# A nanobody against a YopX family protein

The target was a YopX family protein from Vagococcus.

Target sequence: MREIKFRGKCILTGDWIYGSLISFDEQCKFIFQGHESASSSTFADLVRNKMVMVEPGSVGQYTGLKDKNGVEIFEGDILCGWIGSHWHSGEDKFEEVVKYDEKTASYNFPAIEVRHGDLRVIGNIFESGEILNDSENPELLETKKSS

Starting nanobody, numbered sequentially along the chain: QVQLVESGGGLVQAGDSLRLSCAASGRTSSITTMAWFRQAPGKEREFVAAITARTGYTYYADSVRGRFTISKDNAKNTVNLRMNSLKSEDTAIYYCAADTSDNYFIFFGAEDYDYWGQGTQVTVSS

Modelled complex:
Amino acid sequence: MREIKFRGKCILTGDWIYGSLISFDEQCKFIFQGHESASSSTFADLVRNKMVMVEPGSVGQYTGLKDKNGVEIFEGDILCGWIGSHWHSGEDKFEEVVKYDEKTASYNFPAIEVRHGDLRVIGNIFESGEILNDSENPELLETKKSS
Amino acid sequence: QVQLVESGGGLVQAGDSLRLSCAASGRTSSITTMAWFRQAPGKEREFVAAITARTGYTYYADSVRGRFTISKDNAKNTVNLRMNSLKSEDTAIYYCAADTSDNYFIFFGAEDYDYWGQGTQVTVSS
């Protein structure tokens, strides 16, 4: 079965929480962490201890893909690298926020380039100043210099 | 070990704005969430808005969303409630409350808040 999970930022701590999304409305969302055995705790205790209220705007779904470094790719991540003719030239530079496109029923990046290690997560739109080290992607650094 | 003092209440006309303040003192580092509640005559206290101490995340009751803004001033240990477009149904005693428990929720029920101010009256005339 394909792994289905979400992430969101805890409203109290700012930490990322991973698990099942429970959405009461647009303003009230929780993430239930992990799978629990019924024999290990009461249902009320599992809910109380494993449900975490999260910032609704931070909620993103796991795409089902990992980058070359094993980093799980979520909606809202910034994915960077090269697509198409990726030899030598760099004409097909890619840098996009991961989004689901309802018109095409797909994510806005090619899974092939992810599997080949041509694309990697460099940060996300929720973490100010937490973009991965630019020295690990020289083309991104060159782009910043030209702007 | 937390003391809360509200200020800024008064009599205003419908459509006016008003700003409430809540000054916290004592063991303020133990506060996880600050909230405003209100109580109209003959009614139970109802949740209005909350702000989390660490992250500054805000949450509003549906009846005030878009009209009220909660904010905090960490330097002064105060929480403010700016109330715009006031209506007669906003008439109530407004209470500042603090939750000091270690939890993962903003509580909407008054019973989950440990510390309370004395309240400040807001009256909106039509």

Every structure and binding outcome described here came from computational prediction, not from measurement.

## CDR3 and the surface around target F30 and R48

The first round introduced Y59F/F105H, in the binder's CDR2 and CDR3, and was expected to make little difference to binding. Without its hydroxyl, residue 59 still lay against target Q27 and M53 and also reached C28, while framework R65 gained a hydrogen bond to target Q27. H105 stayed on target F30, touched R48 and exchanged packing against M51 for hydrogen bonds to the backbone of V47 and M51. The polar gains may only have offset the lost nonpolar contact. The starting design remained the parent sequence.

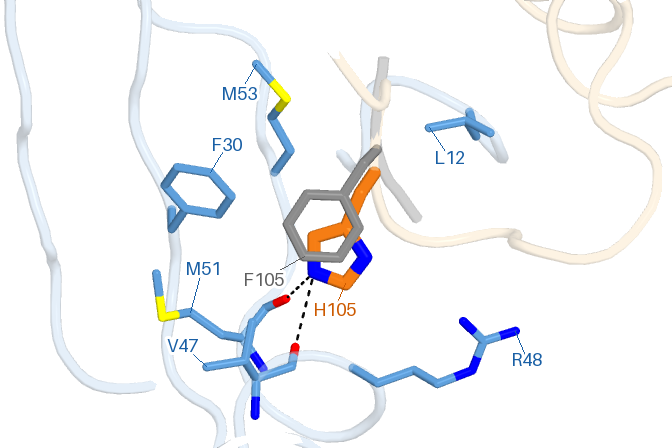
F105H, with the old side chain in gray, the new one in orange and target residues, including F30, V47, R48 and M51, in blue. Each close-up shows one of several predicted models, with close polar atoms joined by dashes; the text follows the consensus of the predictions, so the two can differ.

T33V/F105I, in CDR1 and CDR3, was expected to help. Valine has a methyl where threonine has a hydroxyl, and it settled against target L12, which T33 had only grazed. I105 kept the contacts with target F30 and M51. Nearby, binder Y104 gained target C10 and T13, and binder F107 reached target R48. A better nonpolar match to L12 was a plausible cause, although neither mutation was tested alone. Both entered the parent sequence.

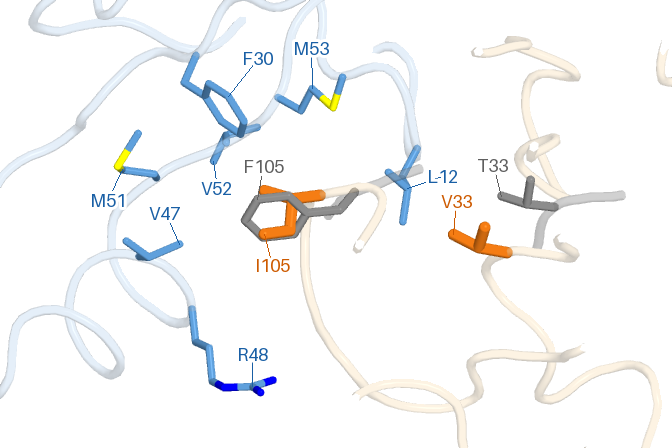
T33V and F105I, with target residues including L12, F30 and M51.

Next came N103Y in CDR3, which was expected to help binding and was carried forward. The asparagine had scarcely reached target L12 and R48, whereas tyrosine rested against V47 and R48. Its ring probably offered a broad surface for the valine and for the long arginine side chain. Target R48 also changed partners: it lost binder F107 and a salt bridge with D112, and gained packing and a salt bridge with binder D102. The benefit belonged to this one mutation, but may have come partly through that rearrangement.

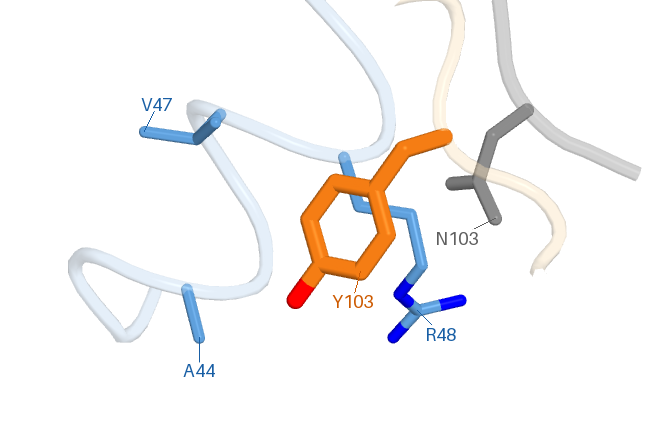
N103Y beside target A44, V47 and R48.

## CDR2 and the target loop around I11

The fourth round made T55W/I106L, in CDR2 and CDR3, a pair expected to hurt. T55 had hydrogen-bonded to the backbone of target I11 and touched I11, L12 and T13. Tryptophan spread across target K9, C10, I11, T13 and G14, but gave up both the hydrogen bond and L12. L106 kept target I11 and lost M53, while binder Y104 exchanged target C10 and T13 for L12. Wider coverage of the loop thus brought no net gain, though either mutation could have been responsible. Neither was kept.

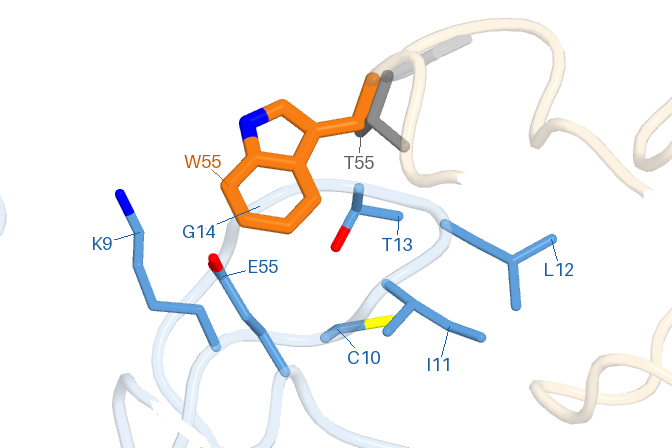
T55W against the target stretch from K9 to G14.

T55I/I105F changed the same CDR2 position and restored phenylalanine in CDR3, and the prediction was that it would help. I55 lost the hydrogen bond too, but preserved the packing against target I11, L12 and T13. In the parent sequence I105 had by then touched only target F30, whereas F105 covered F30, V47 and M51. Binder Y104 again lost target C10 and T13.

That loss and the missing hydrogen bond were therefore unlikely to explain the previous round by themselves. Isoleucine, branched like threonine, may have suited the loop better than a bulky indole, or the returning ring may have supplied the gain. Both mutations joined the parent sequence.

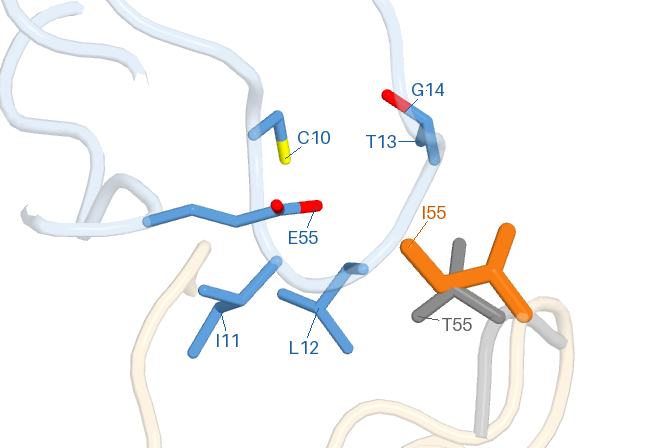
T55I with target I11, L12, T13 and their neighbours.

With T52F/I106V, in CDR2 and CDR3, binding was expected to be badly hurt. T52 had hydrogen-bonded to the backbone of target I11 while fitting against I11 and L12, and binder I106 had also touched I11. The variant could not be placed reliably on the target, so its contacts were unknown. Phenylalanine removed the hydroxyl and may have crowded the loop, while valine shortened a side chain that supported it. The parent sequence stood.

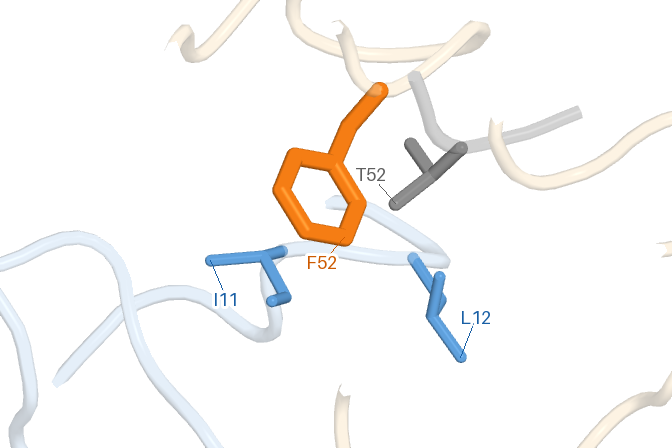
T52F near target I11 and L12.

## CDR3 and its neighbours at target C28, V52 and R48

Round seven paired CDR1 and CDR3 mutations, T32Y/F108S, and was expected to hurt severely. T32 had made only glancing contact with target L12, and F108 had leaned on target C28. No dependable model of the new complex emerged. Serine could have removed useful hydrophobic surface, or tyrosine could have been too large for position 32, but the two effects could not be separated. The pair was dropped.

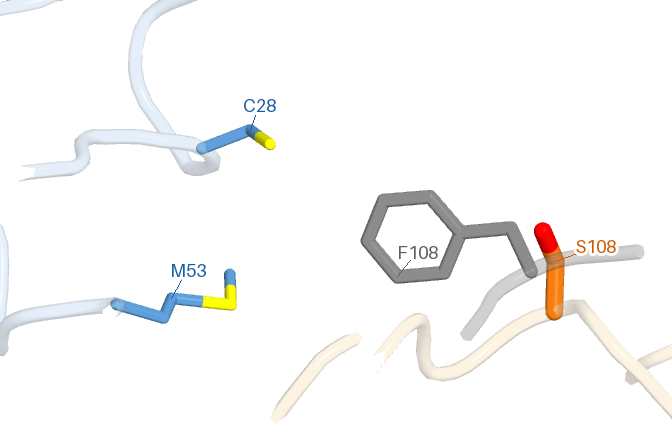
F108S with target C28 and M53.

Y104F, alone in CDR3, was expected neither to help nor to hurt. Phenylalanine sat against target L12 and V52 just as tyrosine had, and the main-chain hydrogen bond with target M53 persisted. The hydroxyl therefore appeared dispensable, as suited a residue that worked through its ring and backbone. The parent sequence retained tyrosine.

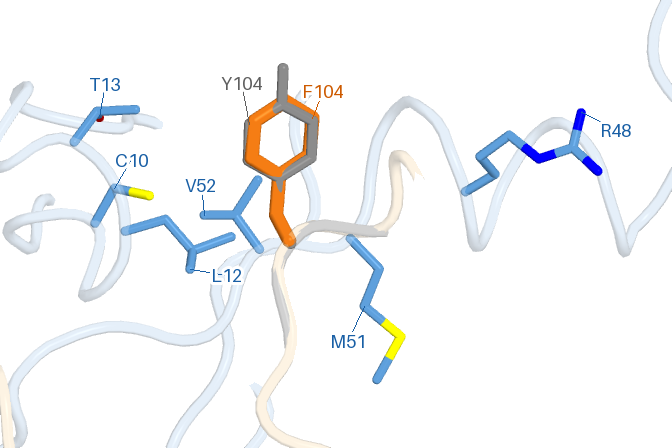
Y104F among target residues including L12, M51 and V52.

For A53T/D102N, in CDR2 and CDR3, the expected effect on binding was negligible. Binder residue 53 had no consistent target contact as either alanine or threonine. N102 still lay against target R48 but, being uncharged, lost the salt bridge. Unless A53T compensated indirectly, that charge pair contributed little, as is common when water competes for both partners. The mutations were not adopted.

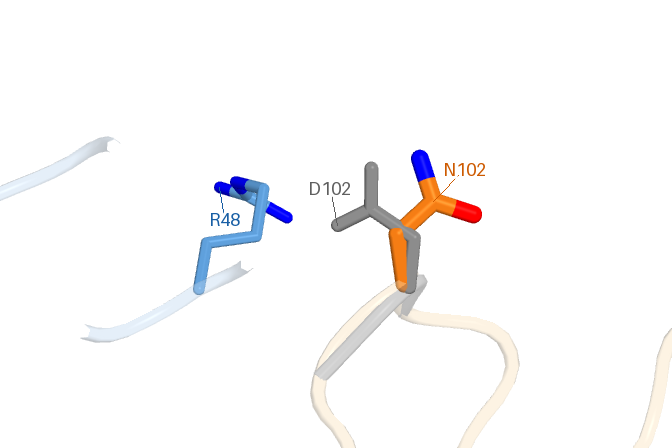
D102N beside target R48.

## CDR2 and CDR3 along the target stretch from M51 to E55

The tenth round tested Y57K in CDR2, which was expected to hurt greatly. Like tyrosine, lysine touched target I11 and E55, and it added a salt bridge to E55. Binder Y59, however, moved from target Q27 to I11, and framework R65 lost Q27 as well. A flexible, charged chain was probably a poor substitute for a flat ring against I11, and the ring may also have held this side of the binder in position. Y57 stayed in the parent sequence.

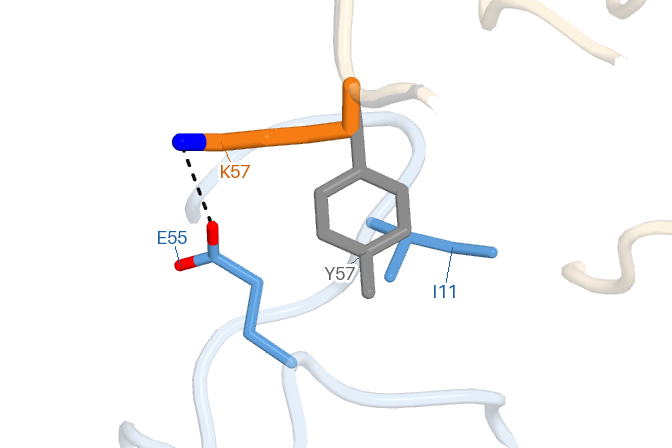
Y57K with target I11 and E55, the old binder superimposed on the new pose.

R54N/F105M, in CDR2 and CDR3, was expected to leave binding much as it was. Residue 54 only brushed target L12 and T13 in either form. M105 kept target F30 and traded V47 and M51 for M53. Methionine apparently could stand in for the ring on this largely nonpolar patch, but the parent sequence went unchanged.

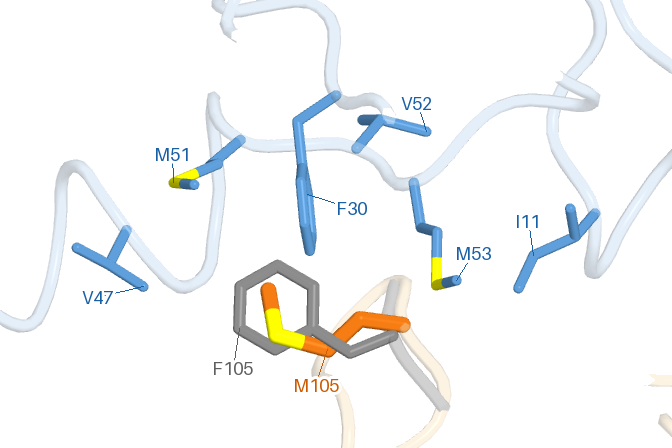
F105M with target residues including F30, V47, M51 and M53.

Both mutations of T52D/Y59R lay in CDR2, and together they were expected to hurt badly. T52 had held the backbone of target I11, and Y59 had rested on target Q27. The variant's placement was too uncertain to show what replaced those contacts. Aspartate may have been costly beside the nonpolar I11 and L12, and it could not donate a hydrogen bond as threonine could, but the arginine might also have contributed. Both were discarded.

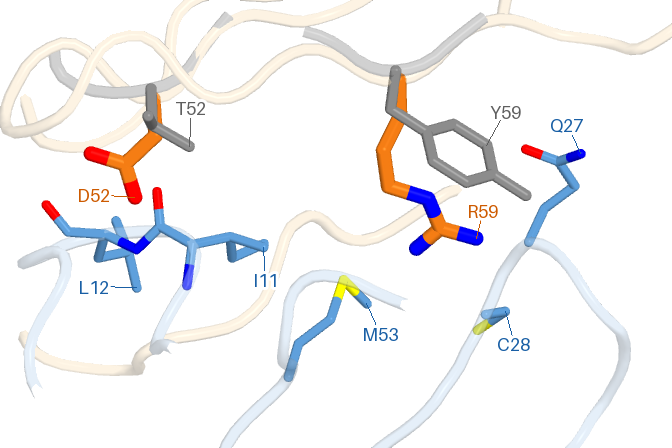
T52D/Y59R overlaid on the earlier design's pose, with target I11, L12, Q27, C28 and M53.

Y57R/I106L followed, in CDR2 and CDR3, and was expected to hurt by a wide margin. Arginine kept target I11 and E55 and formed a salt bridge with the latter. As with lysine, binder Y59 shifted to target I11, and both Y59 and R65 left target Q27. L106 touched target M53 as well as I11, and binder F108 moved from target C28 to M53. The leucine's share was unknown, but the resemblance to Y57K suggested that a salt bridge had again failed to make up for the ring. The parent sequence was retained.

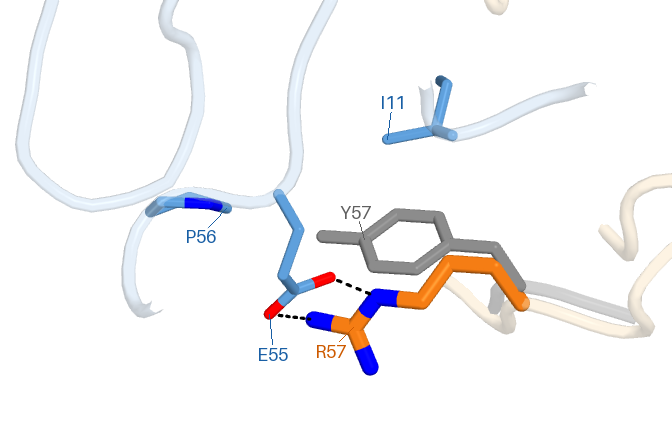
Y57R near target I11, E55 and P56.

## The CDR3 aromatics at positions 103 to 105

In round fourteen, Y104E/F105V altered adjacent CDR3 residues and was expected to hurt severely. Y104 had lain against target L12 and V52 and paired its backbone with M53, while F105 had covered target F30, V47 and M51. The prediction gave no trustworthy arrangement for the variant, which was set aside. Because position 105 had accepted several side chains, a charge replacing the ring at 104 seemed the likelier cause, although valine may also have been too short.

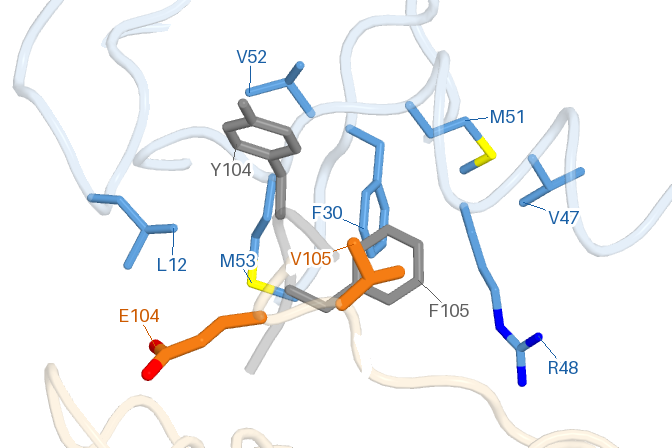
Y104E/F105V with target residues including L12, F30, V47, M51 and V52.

The single CDR3 mutation Y103M was expected to hurt. In the parent sequence, tyrosine packed against target V47 and R48 and by this stage also hydrogen-bonded to R48. Methionine kept only the packing against R48. Together with the earlier asparagine, this suggested that the site favored a side chain able to span both target residues, perhaps aided by a polar tip. Tyrosine was kept.

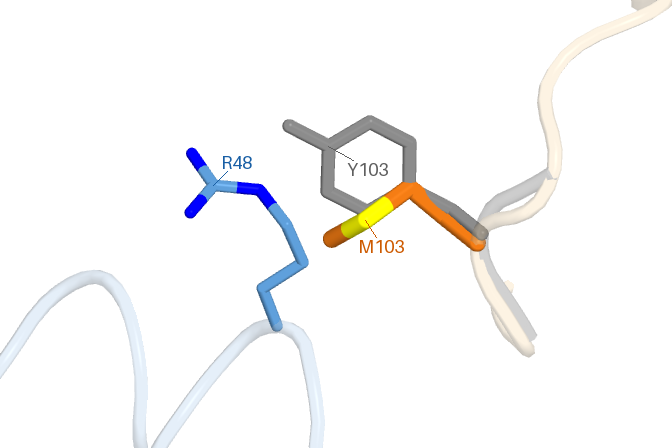
Y103M beside target R48, with the old binder laid over the new pose.

## The interface as a whole

The best design was the parent sequence established in round five, which differed from the start by T33V/T55I/N103Y. It was predicted to bind far better than the starting nanobody, and its interface was modelled with confidence.

Final sequence: QVQLVESGGGLVQAGDSLRLSCAASGRTSSITVMAWFRQAPGKEREFVAAITARIGYTYYADSVRGRFTISKDNAKNTVNLRMNSLKSEDTAIYYCAADTSDYYFIFFGAEDYDYWGQGTQVTVSS

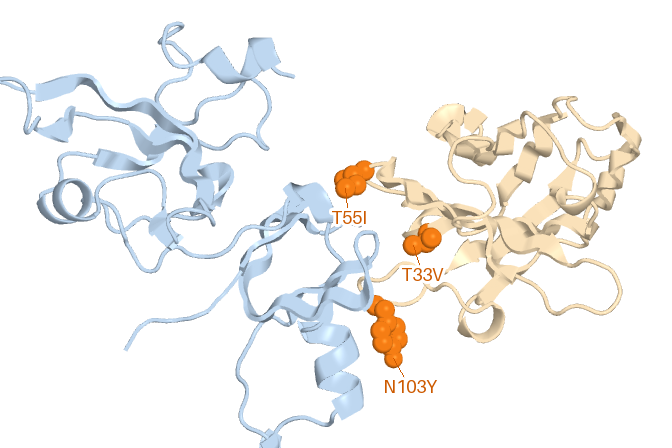
The final complex, with the target in pale blue, the binder in pale orange and the side chains that differ from the start as orange spheres.

Along the target loop from I11 to T13, the predictions favored compact, mostly nonpolar binder side chains: valine at 33, isoleucine at 55 and 106, and threonine at 52 for its hydrogen bond to the target backbone. Each of these preferences rested on paired mutations. Single mutations gave firmer support to tyrosine at 57, against target I11 and E55, and to tyrosine at 103, across target V47 and R48. Position 104 accepted either tyrosine or phenylalanine against target L12 and V52. Position 105, on target F30, was more permissive, with phenylalanine in the best design, and binder F108 added contact with target C28.

The predictions disfavored replacing the ring at 57 with a positive charge, even one that formed a salt bridge, and replacing the ring at 103 with methionine. With less certainty about the individual cause, they also disfavored bulky aromatics at 32, 52 and 55, charges at 52, 59 and 104, leucine at 106, valine at 105 or 106, and serine at 108. Overall, they favored well-fitted aliphatic and aromatic packing over added charge pairs.